Editing a helical minibinder against an Isoptericola N-acetyltransferase

The target was an N-acetyltransferase from Isoptericola, possibly a single domain of it: MSSPADVDIHHDPEHGRYEARLPAPAGSPDGGAHAIGVLRYHREGDVVVIPSTVVIPEHRGHGVADALVHRALDDIAAAGATVRPDCWFVETWLRRHPDYQYLRWSE

The starting binder had 90 residues: DEEREREYLRFIARLQRLYKAIYYGGLEEVYRELLEAKKELEEFFRKNPAKSPEDRREHHDLVELYEFIIEELKRRIERRKRRRRERAAQ

A model of the two together, with the target as the first chain:
Amino acid sequence: MSSPADVDIHHDPEHGRYEARLPAPAGSPDGGAHAIGVLRYHREGDVVVIPSTVVIPEHRGHGVADALVHRALDDIAAAGATVRPDCWFVETWLRRHPDYQYLRWSE
Amino acid sequence: DEEREREYLRFIARLQRLYKAIYYGGLEEVYRELLEAKKELEEFFRKNPAKSPEDRREHHDLVELYEFIIEELKRRIERRKRRRRERAAQ
Repeated sequence: MSSPADVDIHHDPEHGRYEARLPAPAGSPDGGAHAIGVLRYHREGDVVVIPSTVVIPEHRGHGVADALVHRALDDIAAAGATVRPDCWFVETWLRRHPDYQYLRWSE
Repeated sequence: DEEREREYLRFIARLQRLYKAIYYGGLEEVYRELLEAKKELEEFFRKNPAKSPEDRREHHDLVELYEFIIEELKRRIERRKRRRRERAAQ
């Protein structure tokens, strides 16, 4: 099973997203890194709302979505913020990682 | 039901094929095709509404995936235009 170690997680705060990127194949006309997955978020005060996490079907099953969520939640923790997981993948991820449950926003 | 599942899988396969085509050039043609495909996908979901919360999530995720790829293509098209302008200015 491939490791996500070859994937670079790029944070684009201007557009509220984290992108999972791979190098372009040799000979590609574009020549640049290619996004293969994205986690989108927005802020409601100090709460980070994550409504979607998607990965190109060809690259699914290799831990890309896990890497996106992990990085985003680490950044949220470092910022002292909380998270509202409006996306099933992130909700499920949090249930499987008890150490991160304290980040959940509560009313 | 089985026919709807086949059509859903065809939209996924179409997305995969078009994303791979990015590596071979023709970005503007692929972009236009993806916009058309997204319109077709949205019409398909309008005619075949989600029957469960699970279906709603799957429909949402596929539309989001099309939007993500379309946005990535827009960025690549802009990068290619910028590089051409920079070369022309040299």

The site lay largely on the target's strands, taking in R17, E19, H34 to V38, R40, S52, V54 and V55. Beside these were loop residues such as D30 and I56, and the helical P57, E58 and W88. All structures and outcomes here are computed predictions from a model of the interface, not measurements. Edited positions belong to the binder, and each design was compared with the baseline, the best design up to that point.

Design 1. Y24Q in helix 1 was paired with R75H in helix 3. The starting binder had no reliable placement on the target, so neither old residue had assignable contacts. The pair ranked worse. The model could not place this version either, which left no structural explanation.

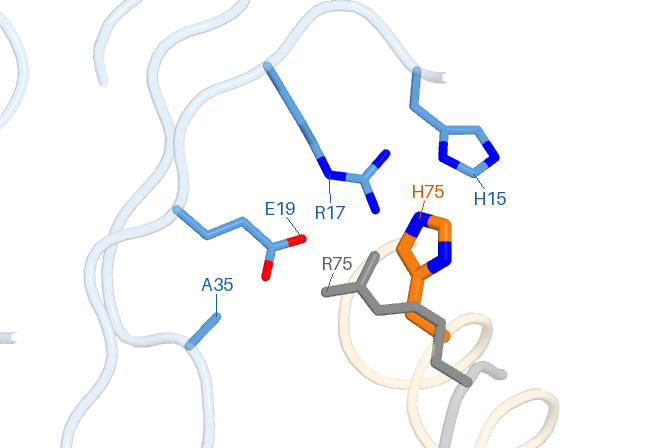
R75H beside target H15, R17, E19 and A35, with the old side chain gray, the new one orange and the target's residues blue. In every panel, a dashed line is a polar contact in that particular model; a bond that most other predictions lack is treated as absent in the text.

Design 2. Y19H in helix 1 and E36Q in helix 2 went into the same unplaced starting binder. Predicted binding was far stronger, and this became the baseline. The binder now had a defined pose, with H19 hydrogen bonding to the backbone of target A35 and packing against target I56, while Q36 made no lasting contact. The compact, polar histidine probably suited the strand's edge, though the edits were never tested apart.

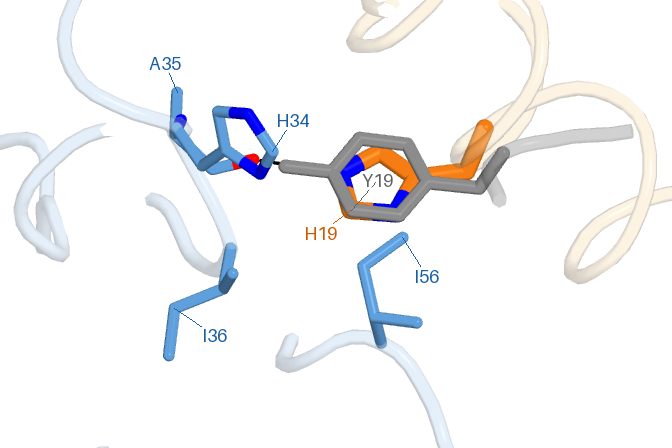
Y19H with target H34, A35, I36 and I56.

Design 3. D61M replaced a helix 3 aspartate that rested against target V54. The edit was predicted to weaken binding greatly, and the pose became uncertain. Methionine might seem the natural neighbor for a valine, but this position may have needed a short side chain or a negative charge.

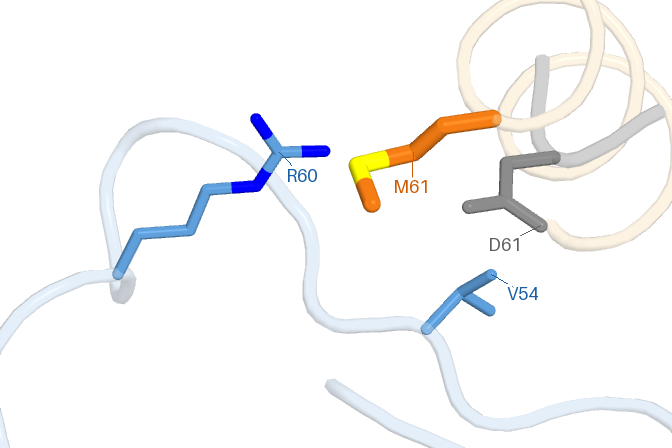
D61M with target V54 and R60.

Design 4. Y23F removed the hydroxyl from a helix 1 tyrosine that packed against target H34 and hydrogen bonded to the backbone of target A35. It ranked far worse. F23 still met H34 and reached target A24 and P25, but the hydrogen bond was gone. Binder L15 and Q16 also lost their respective contacts with target P57 and E58, although binder R80 gained a salt bridge to target D30. The hydroxyl likely helped hold helix 1 in register.

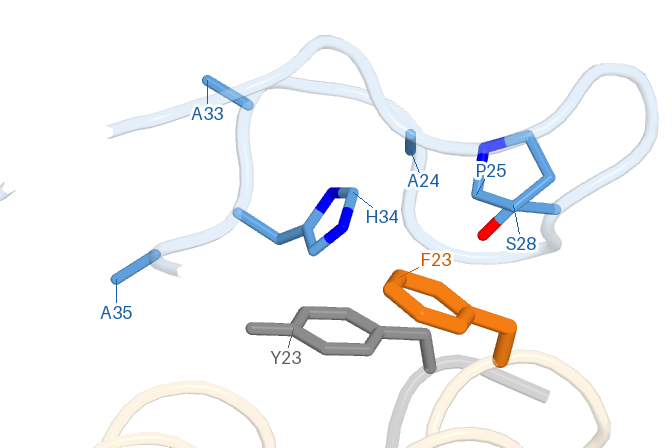
Y23F with target A24, P25, S28, A33, H34 and A35.

Design 5. Binder Q16, in helix 1, lay against target P57 and E58 and hydrogen bonded to the E58 backbone. With Q16F, predicted binding was much weaker, and the model no longer settled on a pose. A phenyl ring cannot replace the amide's hydrogen bond, and its bulk may have been awkward here too.

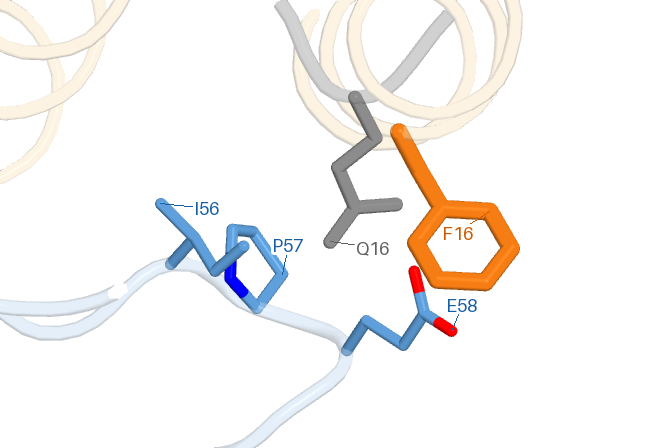
Q16F with target I56, P57 and E58.

Design 6. E42R reversed the charge of a helix 2 residue that had no persistent contact with the target. The edit was predicted to boost binding and was carried into the baseline. R42 made no lasting contact either, so the interface did not explain the gain. An effect on the binder's own fold, or long-range attraction to this acidic target, was possible.

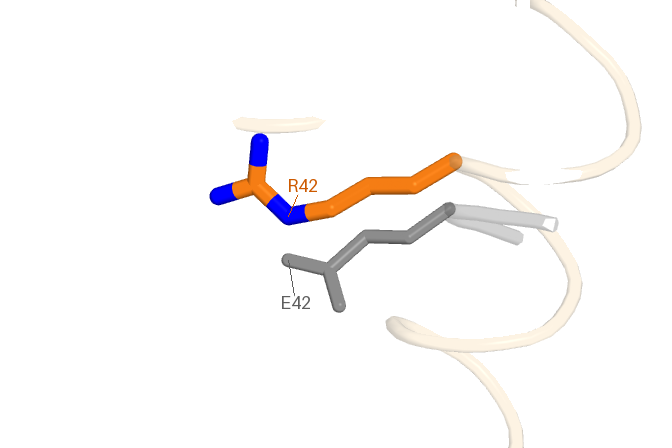
E42R, with no target residue near enough to be drawn.

Design 7. H60Q and E67R both lay in helix 3, where H60 packed against target S52 and E67 just grazed target R40. Together they were expected to hurt binding. Q60 lost touch with the target, and R67 pressed against R40, bringing two positive charges together. Binder L15 and Q16 came off target P57 and binder D61 off target V54, despite some new contacts along helix 1. Repulsion was a plausible cause, but this design could not apportion the loss.

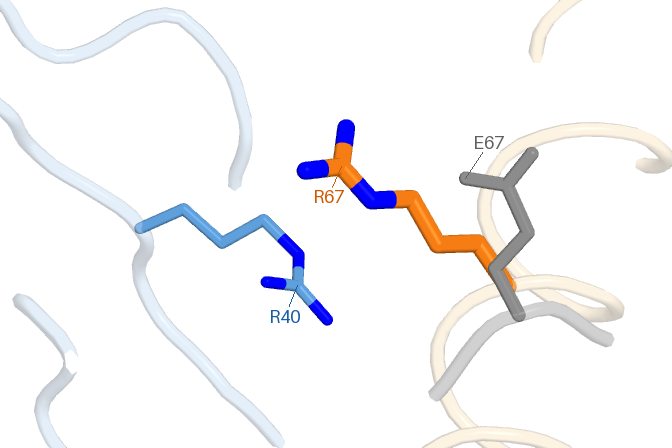
E67R with target R40.

Design 8. Y23F was tried again, now with R42 present, at the tyrosine that contacted target H34 and the A35 backbone. Once more it ranked far worse. The ring lay against target A24, P25 and H34 without the hydrogen bond, and the same binder L15 and Q16 contacts fell away. The repeat supported the idea that extra packing could not stand in for the hydroxyl.

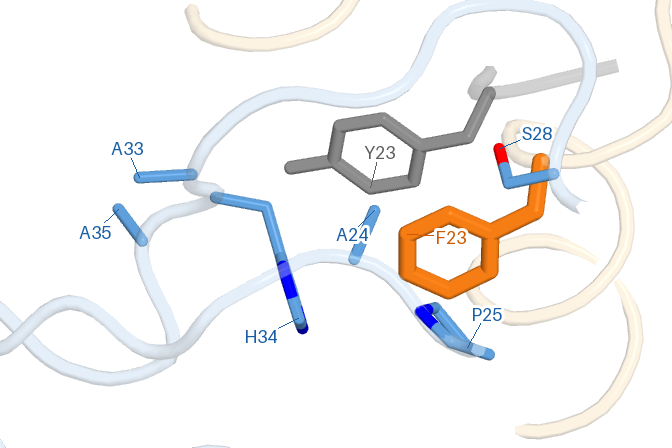
Y23F among target A24, P25, S28, A33, H34 and A35.

Design 9. Q16T shortened the glutamine that spanned target P57 and E58, and R83A trimmed a helix 3 arginine with no regular target partner. The combination was predicted to diminish binding sharply. T16 only brushed E58, A83 made no lasting contact, and binder Y23 and E72 lost their interactions with target A35. Threonine was probably too short to reach the E58 backbone. Like phenylalanine, it lacked glutamine's amide, although R83A may have contributed.

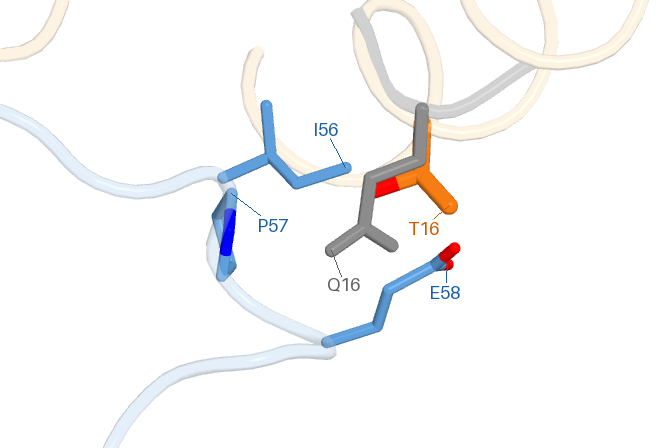
Q16T with target I56, P57 and E58.

Design 10. L27G in helix 2 and I77V in helix 3 shrank two hydrophobic residues, neither in regular contact with the target. Predicted binding was essentially unchanged, and the baseline stood. The new residues also stayed clear of the interface, which probably explained the tolerance.

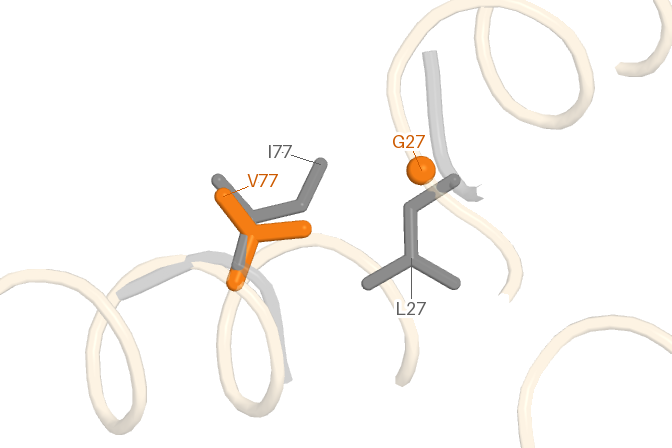
L27G and I77V, with no target residue close enough to be drawn.

Design 11. E67R was made alone, replacing the glutamate that lightly touched target R40. This design ranked worse, so the edit could do harm without H60Q. R67 again lay against the like-charged R40. Binder E64 gained a hydrogen bond to target S52, but binder L15, D61 and L65 lost contacts with target P57, V54 and V55, respectively. Repulsion may have nudged helix 3 out of position.

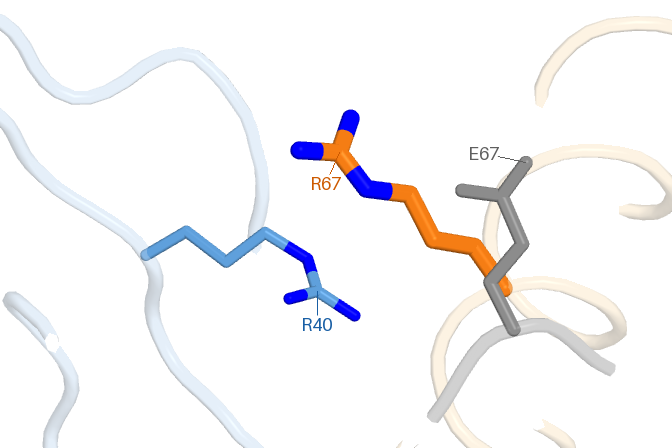
E67R next to target R40.

Design 12. L15A shrank a helix 1 leucine that touched target P57, while L65F enlarged a helix 3 leucine lying across target V54, V55, I56 and P57. Predicted binding was far weaker, with no dependable pose remaining. Lost packing at position 15, crowding at position 65, or both could have spoiled the fit to this hydrophobic stretch.

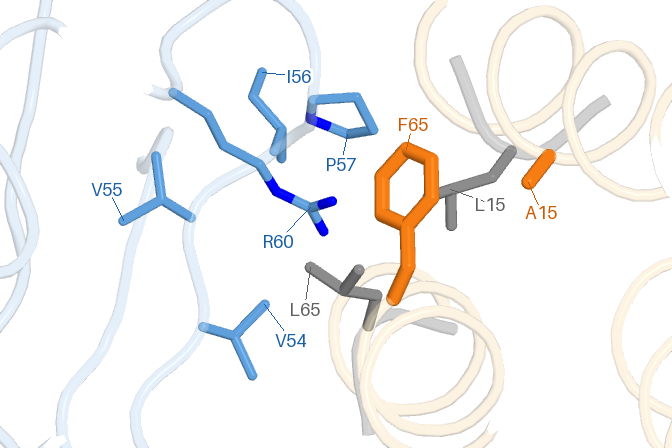
L65F and L15A with target V54, V55, I56, P57 and R60.

Design 13. K20R exchanged one positive residue for another in helix 1, where the lysine formed a salt bridge with target E58. The swap was expected to hurt binding substantially. R20 kept the salt bridge, and the only contact lost was between binder E72 and target A35. That hardly explained so large a drop, though the broader guanidinium group may have fitted less well.

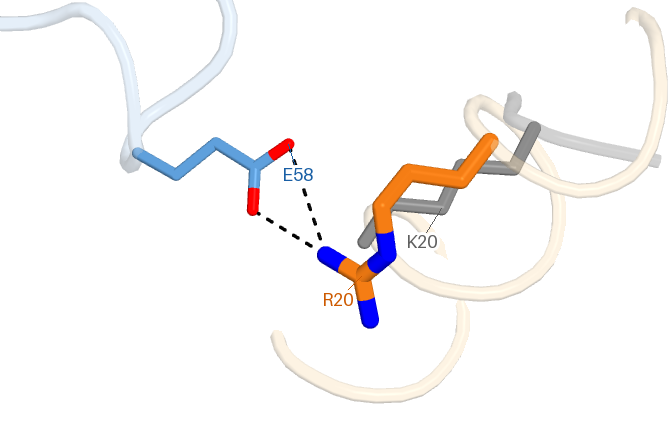
K20R with target E58.

Design 14. Binder R75, in helix 3, formed a salt bridge with target E19 while sitting near the like-charged target R17. R75D was predicted to weaken binding. The aspartate switched partners, pairing with R17 and giving up E19. With opposite target charges side by side, reversing the binder's charge apparently traded one salt bridge for a less useful one.

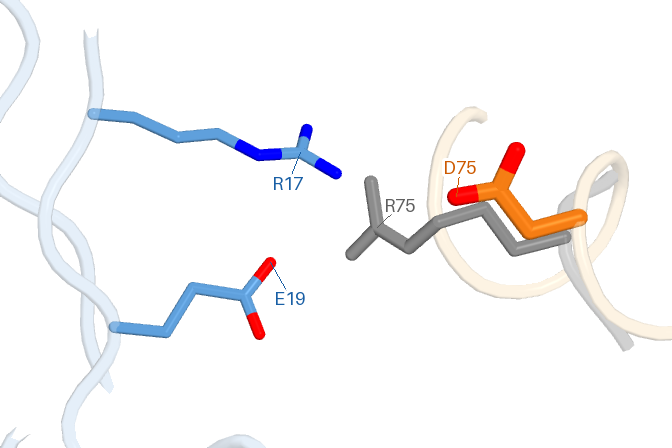
R75D with target R17 and E19.

Design 15. Q16T and Y23F together altered the helix 1 residues that hydrogen bonded to the backbones of target E58 and A35. The result ranked far worse. T16 still touched E58 and F23 still touched target H34, but neither hydrogen bond survived. Binder H19 also lost its bond to A35, and binder K20 its salt bridge to E58. Helix 1 seemed to depend on these polar anchors as a set.

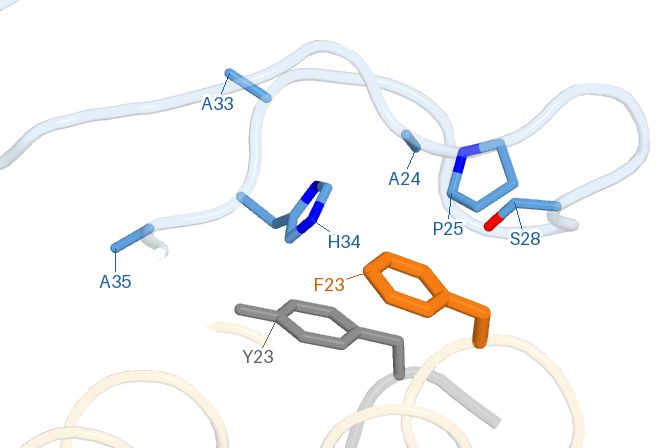
Y23F with target A24, P25, S28, A33, H34 and A35.

Design 16. Y23M and F68M replaced two aromatics: the tyrosine at target H34 and A35, and a helix 3 phenylalanine covering target A35, I36, G37, V38 and I56. They were predicted to diminish binding greatly. M68 kept the same partners. M23 touched target P25 and H34 and made a backbone hydrogen bond with target S28, but none with A35. Binder L15 and Q16 left target P57, and binder E71 lost its salt bridge to target R40. The missing hydroxyl fitted the Y23F results, while the share due to F68M remained unknown.

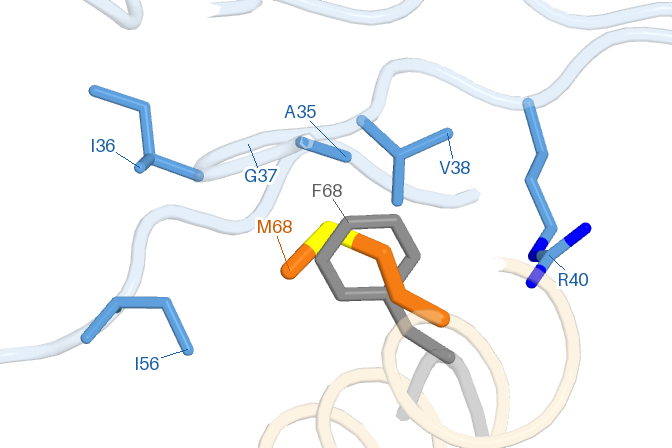
F68M with target A35, I36, G37, V38, R40 and I56.

Design 17. R57M removed the charge from a helix 3 arginine that lay against target W88. Predicted binding was much weaker. M57 still packed against the tryptophan, but binder Y23 lost its hydrogen bond to target A35, and binder L15 and L65 lost packing with target P57 and V55. Arginine may have offered a cation–π interaction that methionine could not, although the local contacts did not establish this.

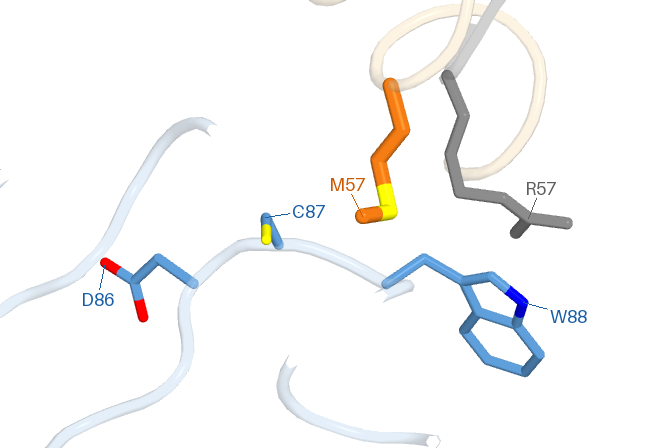
R57M with target D86, C87 and W88.

Design 18. F68Y added a hydroxyl to the ring that covered target A35 to V38 and I56. It ranked far worse, and the binder could no longer be placed with confidence. The hydroxyl may have crowded this close-fitting patch or been buried without a hydrogen-bonding partner.

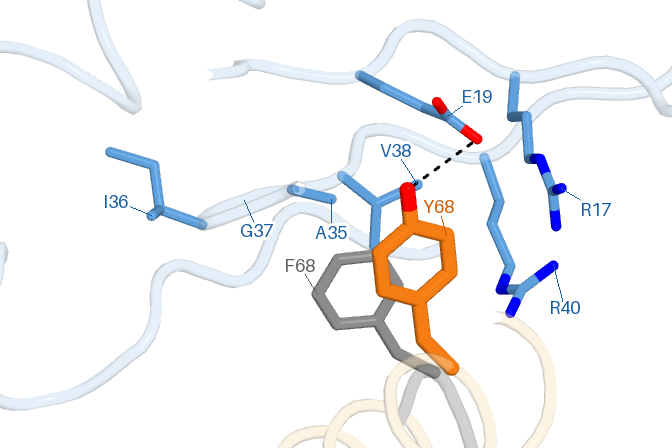
F68Y with target R17, E19, A35, I36, G37, V38 and R40.

The best design overall was design 6, carrying Y19H, E36Q and E42R. It ranked far better than the start and had a confidently predicted interface: DEEREREYLRFIARLQRLHKAIYYGGLEEVYRELLQAKKELREFFRKNPAKSPEDRREHHDLVELYEFIIEELKRRIERRKRRRRERAAQ

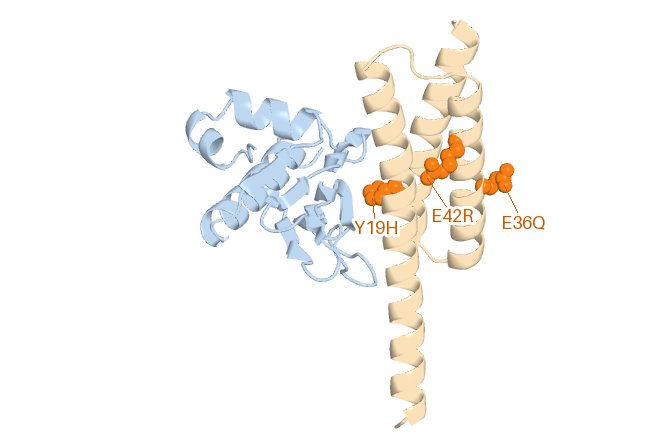
The final complex, with the target pale blue, the binder pale orange and the side chains that differ from the start as orange spheres.

For this target, the predictions favored two helices combining hydrophobic packing with well-placed polar groups. On binder helix 1, H19 and Y23 hydrogen bonded to the target's A35 backbone, Q16 to its E58 backbone, and K20 paired with the E58 side chain. On helix 3, binder L65, F68 and I69 provided hydrophobic cover centered on target I56, with binder I12 and L15 against the neighboring target P57. Around this core, the predictions favored a short acid at binder position 61, and arginines at 57 against target W88 and at 75 against target E19. Binder E64 and E71 met target R40, E71 also met target R17, and binder R76 met target D30, though these were never edited.

The predictions argued against removing the Y23 hydroxyl or the Q16 amide, adding a hydroxyl to F68, putting methionine at 57 or 61, or placing a positive charge beside target R40. Even lysine to arginine at position 20 was disfavored, so chemical similarity was a poor guide to a safe edit at this interface.